Designing a minibinder against the lysozyme inhibitor LprI N-terminal domain-containing protein

The target is the lysozyme inhibitor LprI N-terminal domain-containing protein.

Target sequence: MKTIVLVLALAASPAAAQQSPAAQQLKVEDMCVKVAKHLLMTDTLHTGVVQSFPELKPPGARLTYSTREGVEKKDMVDTIECQFDQAKAPFGLKRFCLASSCYSAGEKNEENKRRFEEVRTLLEREGL

Starting binder sequence: QSSSSSSSSSFSKEWREAFFEAMAKKDPDFAKVYEEAKRIAKKIKFKDYDEEYKFFDKYYLEFFRKQ

The predicted pose of the binder on its target:
């Protein structure tokens, strides 16, 4: 009965919050894929043309994508653009535009602002 | 330039231009499309930069889909 287990399990979780080795290997374009997956609430995202500009200020990426199977890369017409505070973890999601809508902390559209904050929070939980 | 102060929902003009220039540098065929778009844009009166960007973005998207 002396299930002290609760105490220990909780102590282990904090260590992963800072910056994992996997996060250090991510690139700006990988982050933009994650943004799209979170916004669309899907694990299924296929990329077409991927363009990454870590050298821009702020760094960013633009890519085409599809959530459908079997679409050839040249036929993927949907796009997402992303900007981050820096080109490596912690990236710091700054802004993204998808489906003619833009999302940022300063967004006038309250729904888009809320969705931005949700995506940003999800990335922060992963140390990104 | 009056629209940039209204809680900008789009990316800055400087960033957009840097993006298109970087793309044109990587792809000579896009460079031709971008130059043509710039020539046409001189004849158009855009209300603000967002409208101007959407005009250029059409050329980018159309080029992309052909690759």
């Amino acid at each position: 009965m002396k299930t002290i287990v609760l105490v220990l399990a909780l102590a282990a979780s904090p260590a992963a919050a800072q910056q994992s080795p996997a996060a250090q290997q991510l690139k700006v374009e990988d982050m933009c894929v994650k943004v799209a997956k979170h916004l669309l609430m899907t694990d299924t995202l296929h990329t077409g043309v991927v363009q990454s500009f870590p050298e821009l200020k702020p760094p960013g990426a633009r890519l085409t994508y599809s959530t459908r199977e079997g679409v050839e890369k040249k036929d993927m017409v949907d796009t997402i653009e992303c900007q981050f505070d820096q080109a490596k973890a912690p990236f710091g999601l700054k802004r993204f535009c998808l489906a003619s809508s833009c999302y940022s902390a300063g967004e006038k559209n309250e729904e888009n602002k809320r969705r931005f904050e949700e995506v940003r929070t999800l990335l922060e939980r992963e140390g990104l | 330039q009056s629209s940039s102060s209204s809680s900008s929902s789009s990316f800055s003009k400087e960033w957009r231009e840097a993006f298109f220039e970087a793309m044109a540098k990587k792809d000579p065929d896009f460079a031709k499309v971008y130059e043509e778009a710039k020539r046409i844009a001189k004849k158009i009166k855009f209300k603000d930069y967002d409208e101007e960007y959407k005009f250029f973005d059409k050329y980018y998207l159309e080029f992309f889909r052909k690759q």

All structures and changes in binding described here are computed predictions, not laboratory measurements.

1. The first variant makes two swaps in the binder, S6→R in a loop and F19→Y in helix 1. The parent sequence, meaning the best design so far, has no reliable placement on the target, so neither old residue has known contacts. Predicted binding is about the same, and the parent sequence stays. The variant is not reliably placed either, so the added charge and hydroxyl have no identifiable partners.

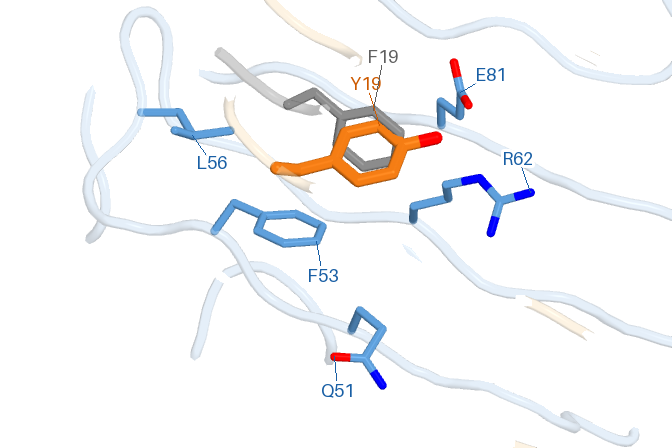
Binder swap F19→Y, with the old side chain in gray, the new one in orange, and target residues Q51, F53, L56, R62 and E81 in blue. In every panel, a dashed line is a polar contact in that particular model; some don't hold up in repeat predictions, and the text doesn't count them.

2. Y53→H and F64→Y alter two aromatic residues in binder helix 3, both without established contacts. Predicted affinity hardly moves, and neither swap is kept. Both rings become more polar, but how the binder sits on the target remains unresolved.

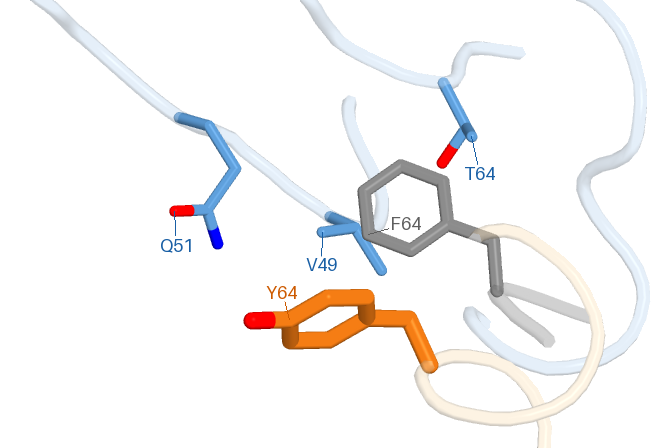
Binder swap F64→Y with target residues V49, Q51 and T64.

3. In binder helix 1, A22→V adds a branched side chain and K26→Y trades a positive charge for a ring. What the old residues touch is unknown. The pair is expected to reduce affinity and is dropped. Valine suits a helix less well than alanine, which may contribute, but there are no dependable contacts to explain the loss.

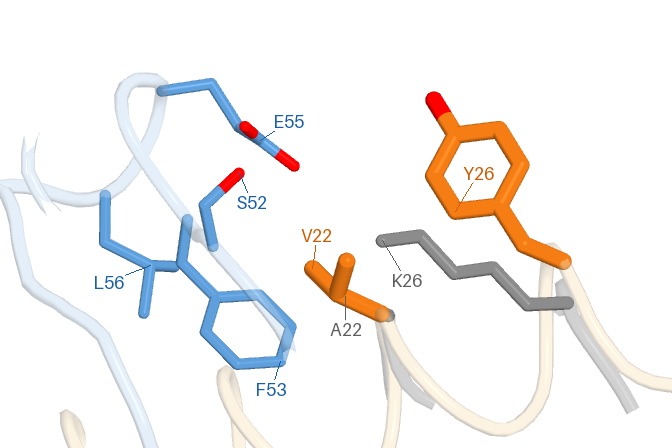
Binder swaps A22→V and K26→Y with target residues S52, F53, E55 and L56.

4. W15→D and F19→D replace two large aromatics in binder helix 1, neither with a known partner, by short acids. Predicted binding is weaker, so the parent sequence stands. The placement is still uncertain, though losing nonpolar surface and setting two negative charges a helical turn apart could both be costly.

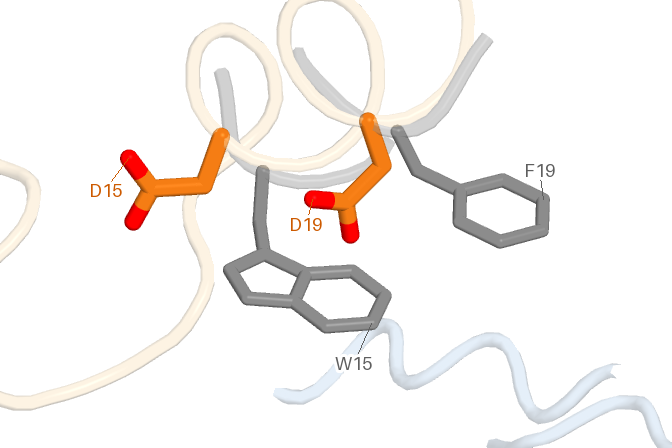
Binder swaps W15→D and F19→D, with the old binder laid onto the new pose and no target residue near enough to draw.

5. F19→W enlarges a ring in binder helix 1, and K26→Y accompanies it, again at positions with undefined contacts. Predicted affinity decreases, and the variant is set aside without a trustworthy binding geometry. K26→Y is shared with variant 3 and so falls under suspicion, but neither variant tests it alone.

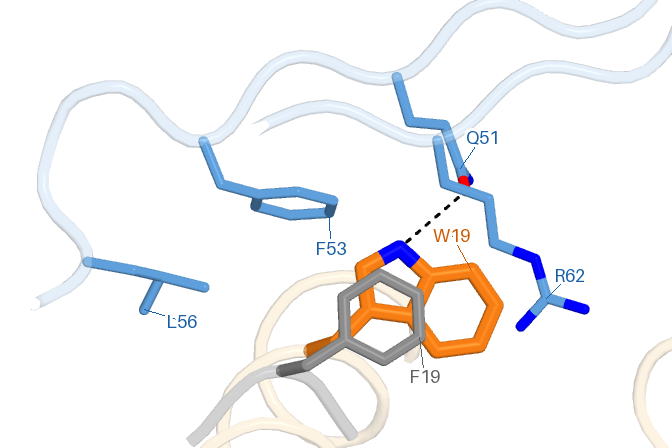
Binder swap F19→W with target residues Q51, F53, L56 and R62.

6. Y60→K and R65→K put two lysines into binder helix 3, where the old residues have no assignable partners. Predicted binding is essentially unchanged, and the parent sequence is retained. With neither design settled on the target, this says little about what these positions would need in a formed interface.

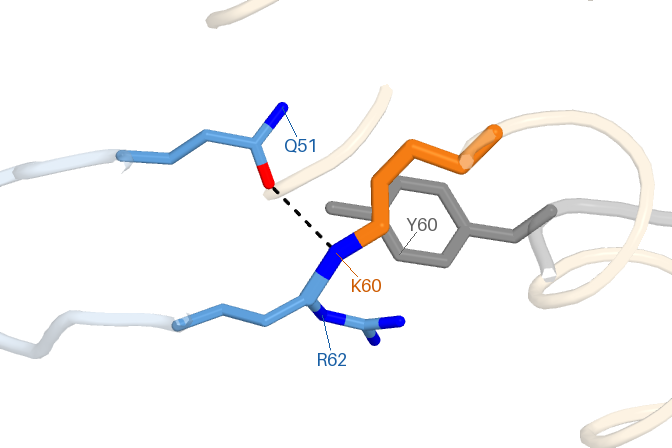
Binder swap Y60→K with target residues Q51 and R62.

7. W15→F shrinks a ring in binder helix 1, while R16→Y replaces the neighboring charge with an aromatic. The old contacts are undetermined. These swaps are expected to reduce affinity and are discarded. The complex remains too uncertain to show why, although this variant and variant 4 both remove W15, hinting that the tryptophan is useful.

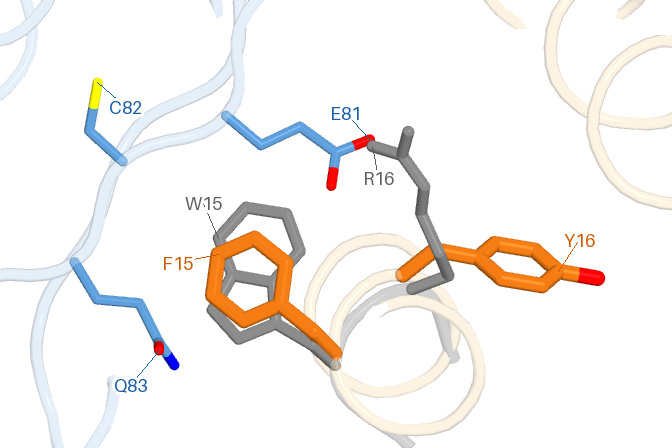
Binder swaps W15→F and R16→Y with target residues E81, C82 and Q83, the old binder laid onto the new pose.

8. S6→T adds a methyl group in the binder loop, and F19→H puts a smaller, polar ring in helix 1. Neither old residue has a defined partner. Predicted affinity stays about level, and nothing is carried forward. No convincing arrangement of the two proteins emerges to interpret.

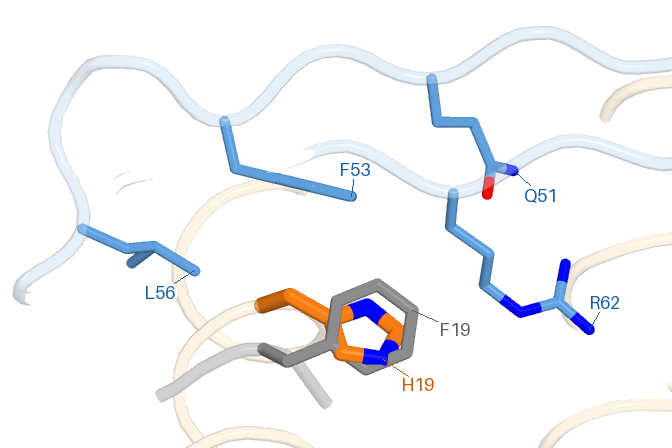
Binder swap F19→H with target residues Q51, F53, L56 and R62.

9. S10→W adds bulk to binder helix 1, and Q67→E places an acid at the end of the chain, both at sites with unknown contacts. Predicted binding weakens, and the parent sequence stays. The binder's position is still in doubt, leaving the loss unexplained.

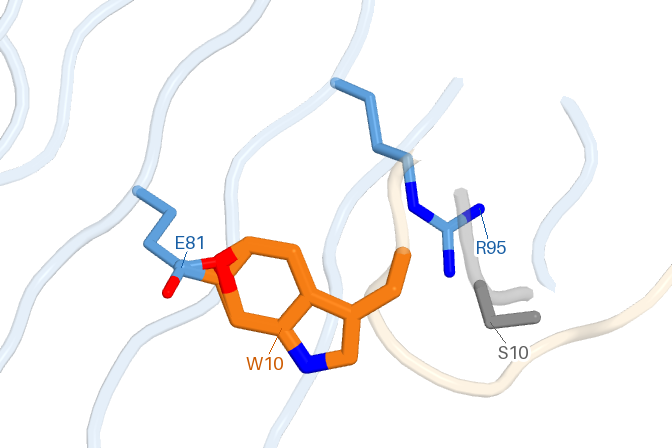
Binder swap S10→W with target residues E81 and R95.

10. F11→E in binder helix 1 and F64→Y in helix 3 replace two phenylalanines with no established partners. Predicted affinity increases greatly, and this variant becomes the parent sequence. The binder now has a defined placement: its E11 lies against target R95 and forms a salt bridge with it, while its Y64 rests on target V49 and hydrogen bonds to target Q51. A phenylalanine side chain can make neither polar link, so these may help fix the orientation of the two helices. F64→Y brought no gain in variant 2, which suggests a role for E11, but there it came with Y53→H, so the credit cannot be divided.

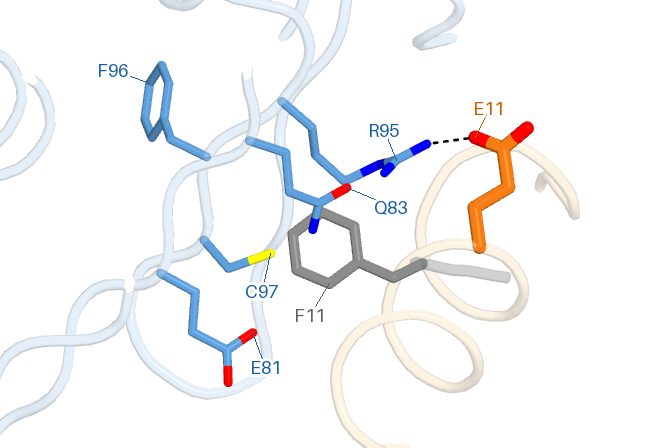
Binder swap F11→E with target residues E81, Q83, R95, F96 and C97.

11. Y60→N and L61→I change adjacent residues in binder helix 3, where Y60 leans on target R62 and L61 on target V77. Predicted binding is much weaker, and both swaps are rejected. N60 hydrogen bonds to target Q51, and I61 meets target R62 and T64 instead of V77. Although polar links appear elsewhere, binder E11 loses its packing against target R95, and binder W15 and F19 leave target A61. Such distant changes suggest that the whole binder shifts into a poorer fit.

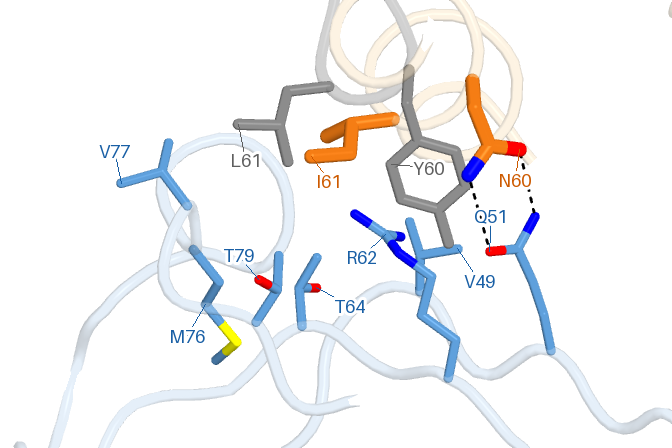
Binder swaps Y60→N and L61→I with target residues including Q51, R62, T64 and V77.

12. K26→M in binder helix 1 is paired with R65→W in helix 3. K26 lies against target F53, while R65 only grazes target K74 and D75. Predicted affinity decreases, so the parent sequence holds. M26 still touches target F53, W65 spreads over target G48, V49, K73 and K74, and binder Y60 gains target V49. The added contacts do not explain the loss. One possibility is that positive charges suit these sites, given the acids E55 and D75 on the target.

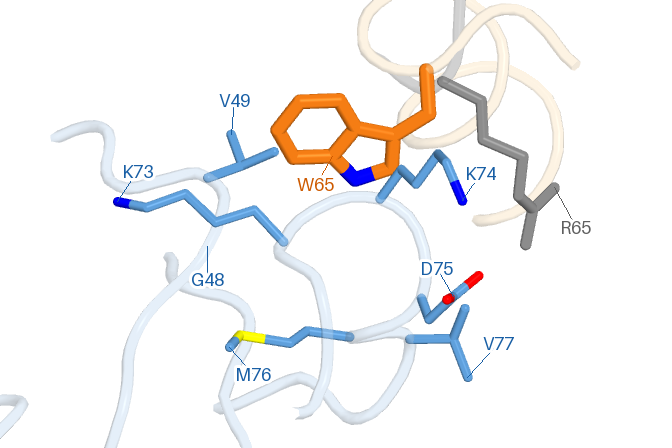
Binder swap R65→W with target residues including G48, V49, K73, K74 and D75.

13. Y53→T joins R65→W in binder helix 3. Y53 hydrogen bonds to target R62 and T79 and sits against target A99 and S100, whereas R65 just brushes target K74 and D75. The combination is expected to reduce affinity and is not kept. T53 scarcely reaches target R62, and W65 contacts target V49, K73 and K74. Binder F19, F20 and M23 lose some packing, while binder Y49 and D57 gain hydrogen bonds. Threonine is probably too short to do the work of tyrosine, though R65→W may share the blame.

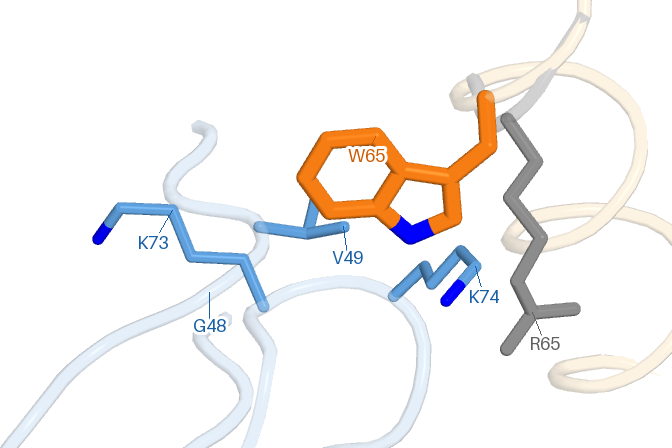
Binder swap R65→W with target residues G48, V49, K73 and K74, the old binder laid onto the new pose.

14. A22→E changes a binder helix 1 residue touching target F53, and L61→F changes the helix 3 residue touching target V77. Predicted affinity decreases sharply, and the parent sequence remains. E22 keeps the contact with target F53 but brings its negative charge close to target E55. F61 lies across target V49, R62, L63, T64 and T79 rather than V77, and binder E11, W15 and Y49 lose their packing against target R95, A61 and S100, respectively. Charge repulsion and a displaced interface are both plausible causes.

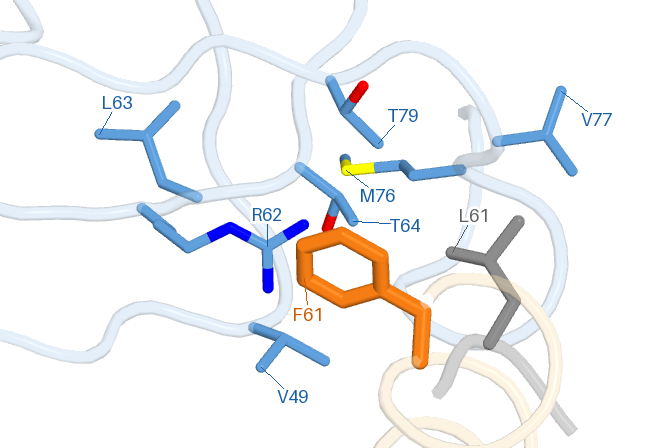
Binder swap L61→F with target residues including V49, R62, T64, V77 and T79.

15. L61→W and R65→D alter binder helix 3, where L61 contacts target V77 and R65 lightly touches target K74 and D75. Predicted binding is far weaker, and the variant is dropped. W61 settles on target V49 and T64, and D65 hardly reaches target K74. Binder S8 loses its hydrogen bond to target E107, and binder W15 and F19 part from target A61. Isoleucine, phenylalanine and tryptophan at position 61 all give up target V77, suggesting that leucine's particular shape matters, although each comes with a second swap.

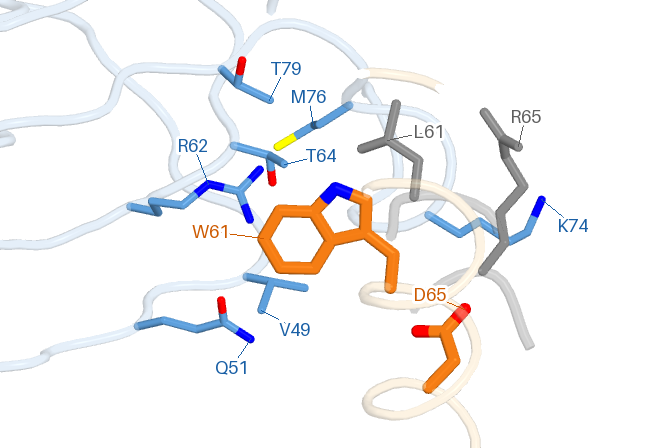
Binder swaps L61→W and R65→D with target residues including V49, T64 and K74.

16. F19→M and M23→I reshape the nonpolar face of binder helix 1. F19 contacts target Q51, F53, L56, A61 and R62, and M23 contacts target Q51 and F53. The pair is expected to enhance affinity, and the variant becomes the parent sequence. M19 touches target F53 and R62, and I23 touches F53. Binder W15 gains target F53, binder A18 gains target L56, and binder K26 trades target F53 for a salt bridge with target E55, while binder F20 leaves target R62. The new residues touch less themselves but may let their neighbors fit better. Neither swap is tested alone.

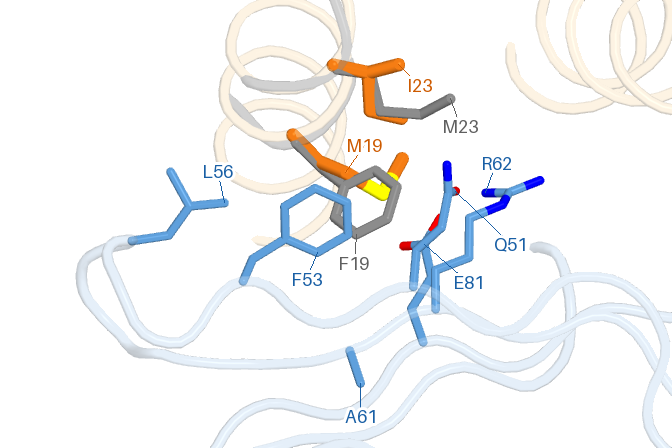
Binder swaps F19→M and M23→I with target residues including Q51, F53, L56 and R62.

17. K26→R in binder helix 1 and R65→K in helix 3 preserve both positive charges. In the current parent sequence, K26 pairs with target E55, and R65 lies along target K74 and pairs with target D75. Predicted binding is about the same, and the swaps are not adopted. R26 keeps its salt bridge, adding contact with target F53 and a hydrogen bond to the backbone of target S52. K65 also keeps its bridge but sits near the like charge of target K74, and binder Y64 loses packing against target Q51. Gains and losses may cancel, or the retained charges may be what counts.

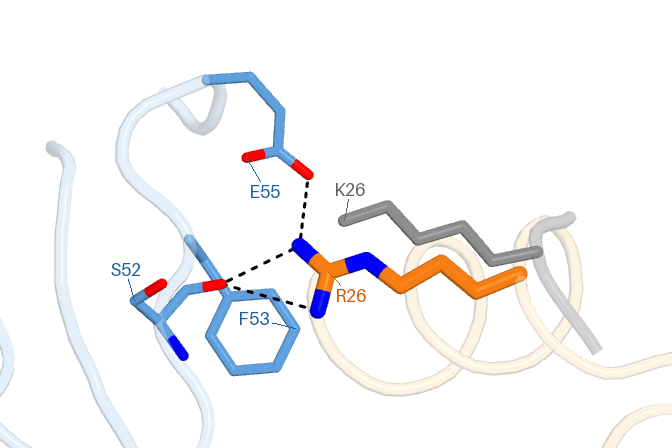
Binder swap K26→R with target residues S52, F53 and E55.

18. S6→W enlarges a binder loop residue that has no lasting target contact, and A22→I enlarges a helix 1 residue touching target F53. Predicted affinity shows little change, so the parent sequence stays. W6 finds no stable partner either. I22 reaches target F53, E55 and L56, and binder R16 gains target E81, but binder A18 loses L56. The larger side chain may mostly redistribute the packing.

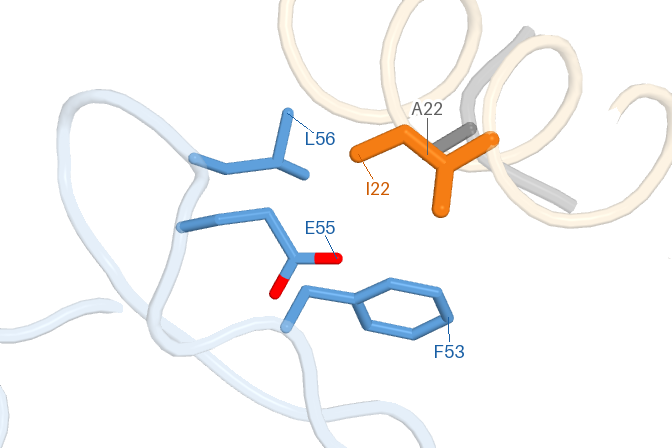
Binder swap A22→I with target residues F53, E55 and L56.

The best design overall is variant 16, which carries F11→E, F19→M, M23→I and F64→Y. Its predicted binding is far stronger than that of the starting binder, and its interface is modelled with confidence.

Final binder sequence: QSSSSSSSSSESKEWREAMFEAIAKKDPDFAKVYEEAKRIAKKIKFKDYDEEYKFFDKYYLEFYRKQ

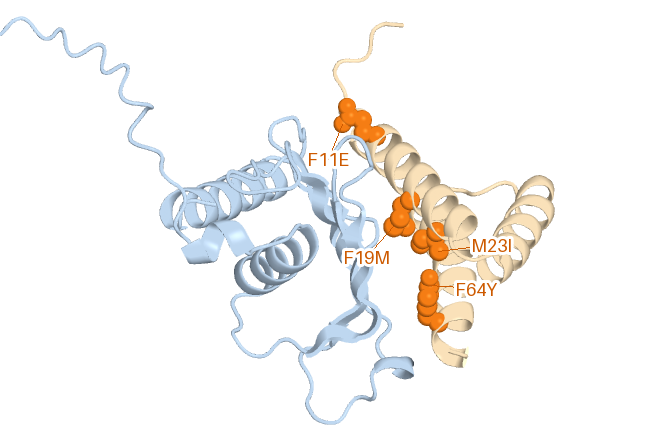
The whole final complex, with the target in pale blue, the binder in pale orange, and side chains that differ from the start as orange spheres.

Against this target, the predictions favor a binder whose helix 1 presents a nonpolar face flanked by polar anchors. Binder W15, A18, M19, A22 and I23 cover the patch around target F53 and L56, with W15 also hydrogen bonding to the backbone of target P58. At one end, binder S8 hydrogen bonds to target E107 and an acid at position 11 pairs with target R95. At the other, lysine or arginine at position 26 pairs with target E55.

In helix 3, the favored design uses tyrosines that both pack and hydrogen bond: Y53 links to target R62 and T79, and Y60 and Y64 to target Q51. Binder Y49 and D50 meet target S100, binder D57 pairs with target R62, leucine at position 61 fits target V77, and a positive residue at 65 pairs with target D75.

The predictions disfavor variants that replace binder L61 or W15, shorten Y53 to threonine, put an acid at position 22 near target E55, or remove the positive charge at 26 or 65, though each warning rests on paired swaps. They favor matching shape and charge over simply adding bulk or contacts.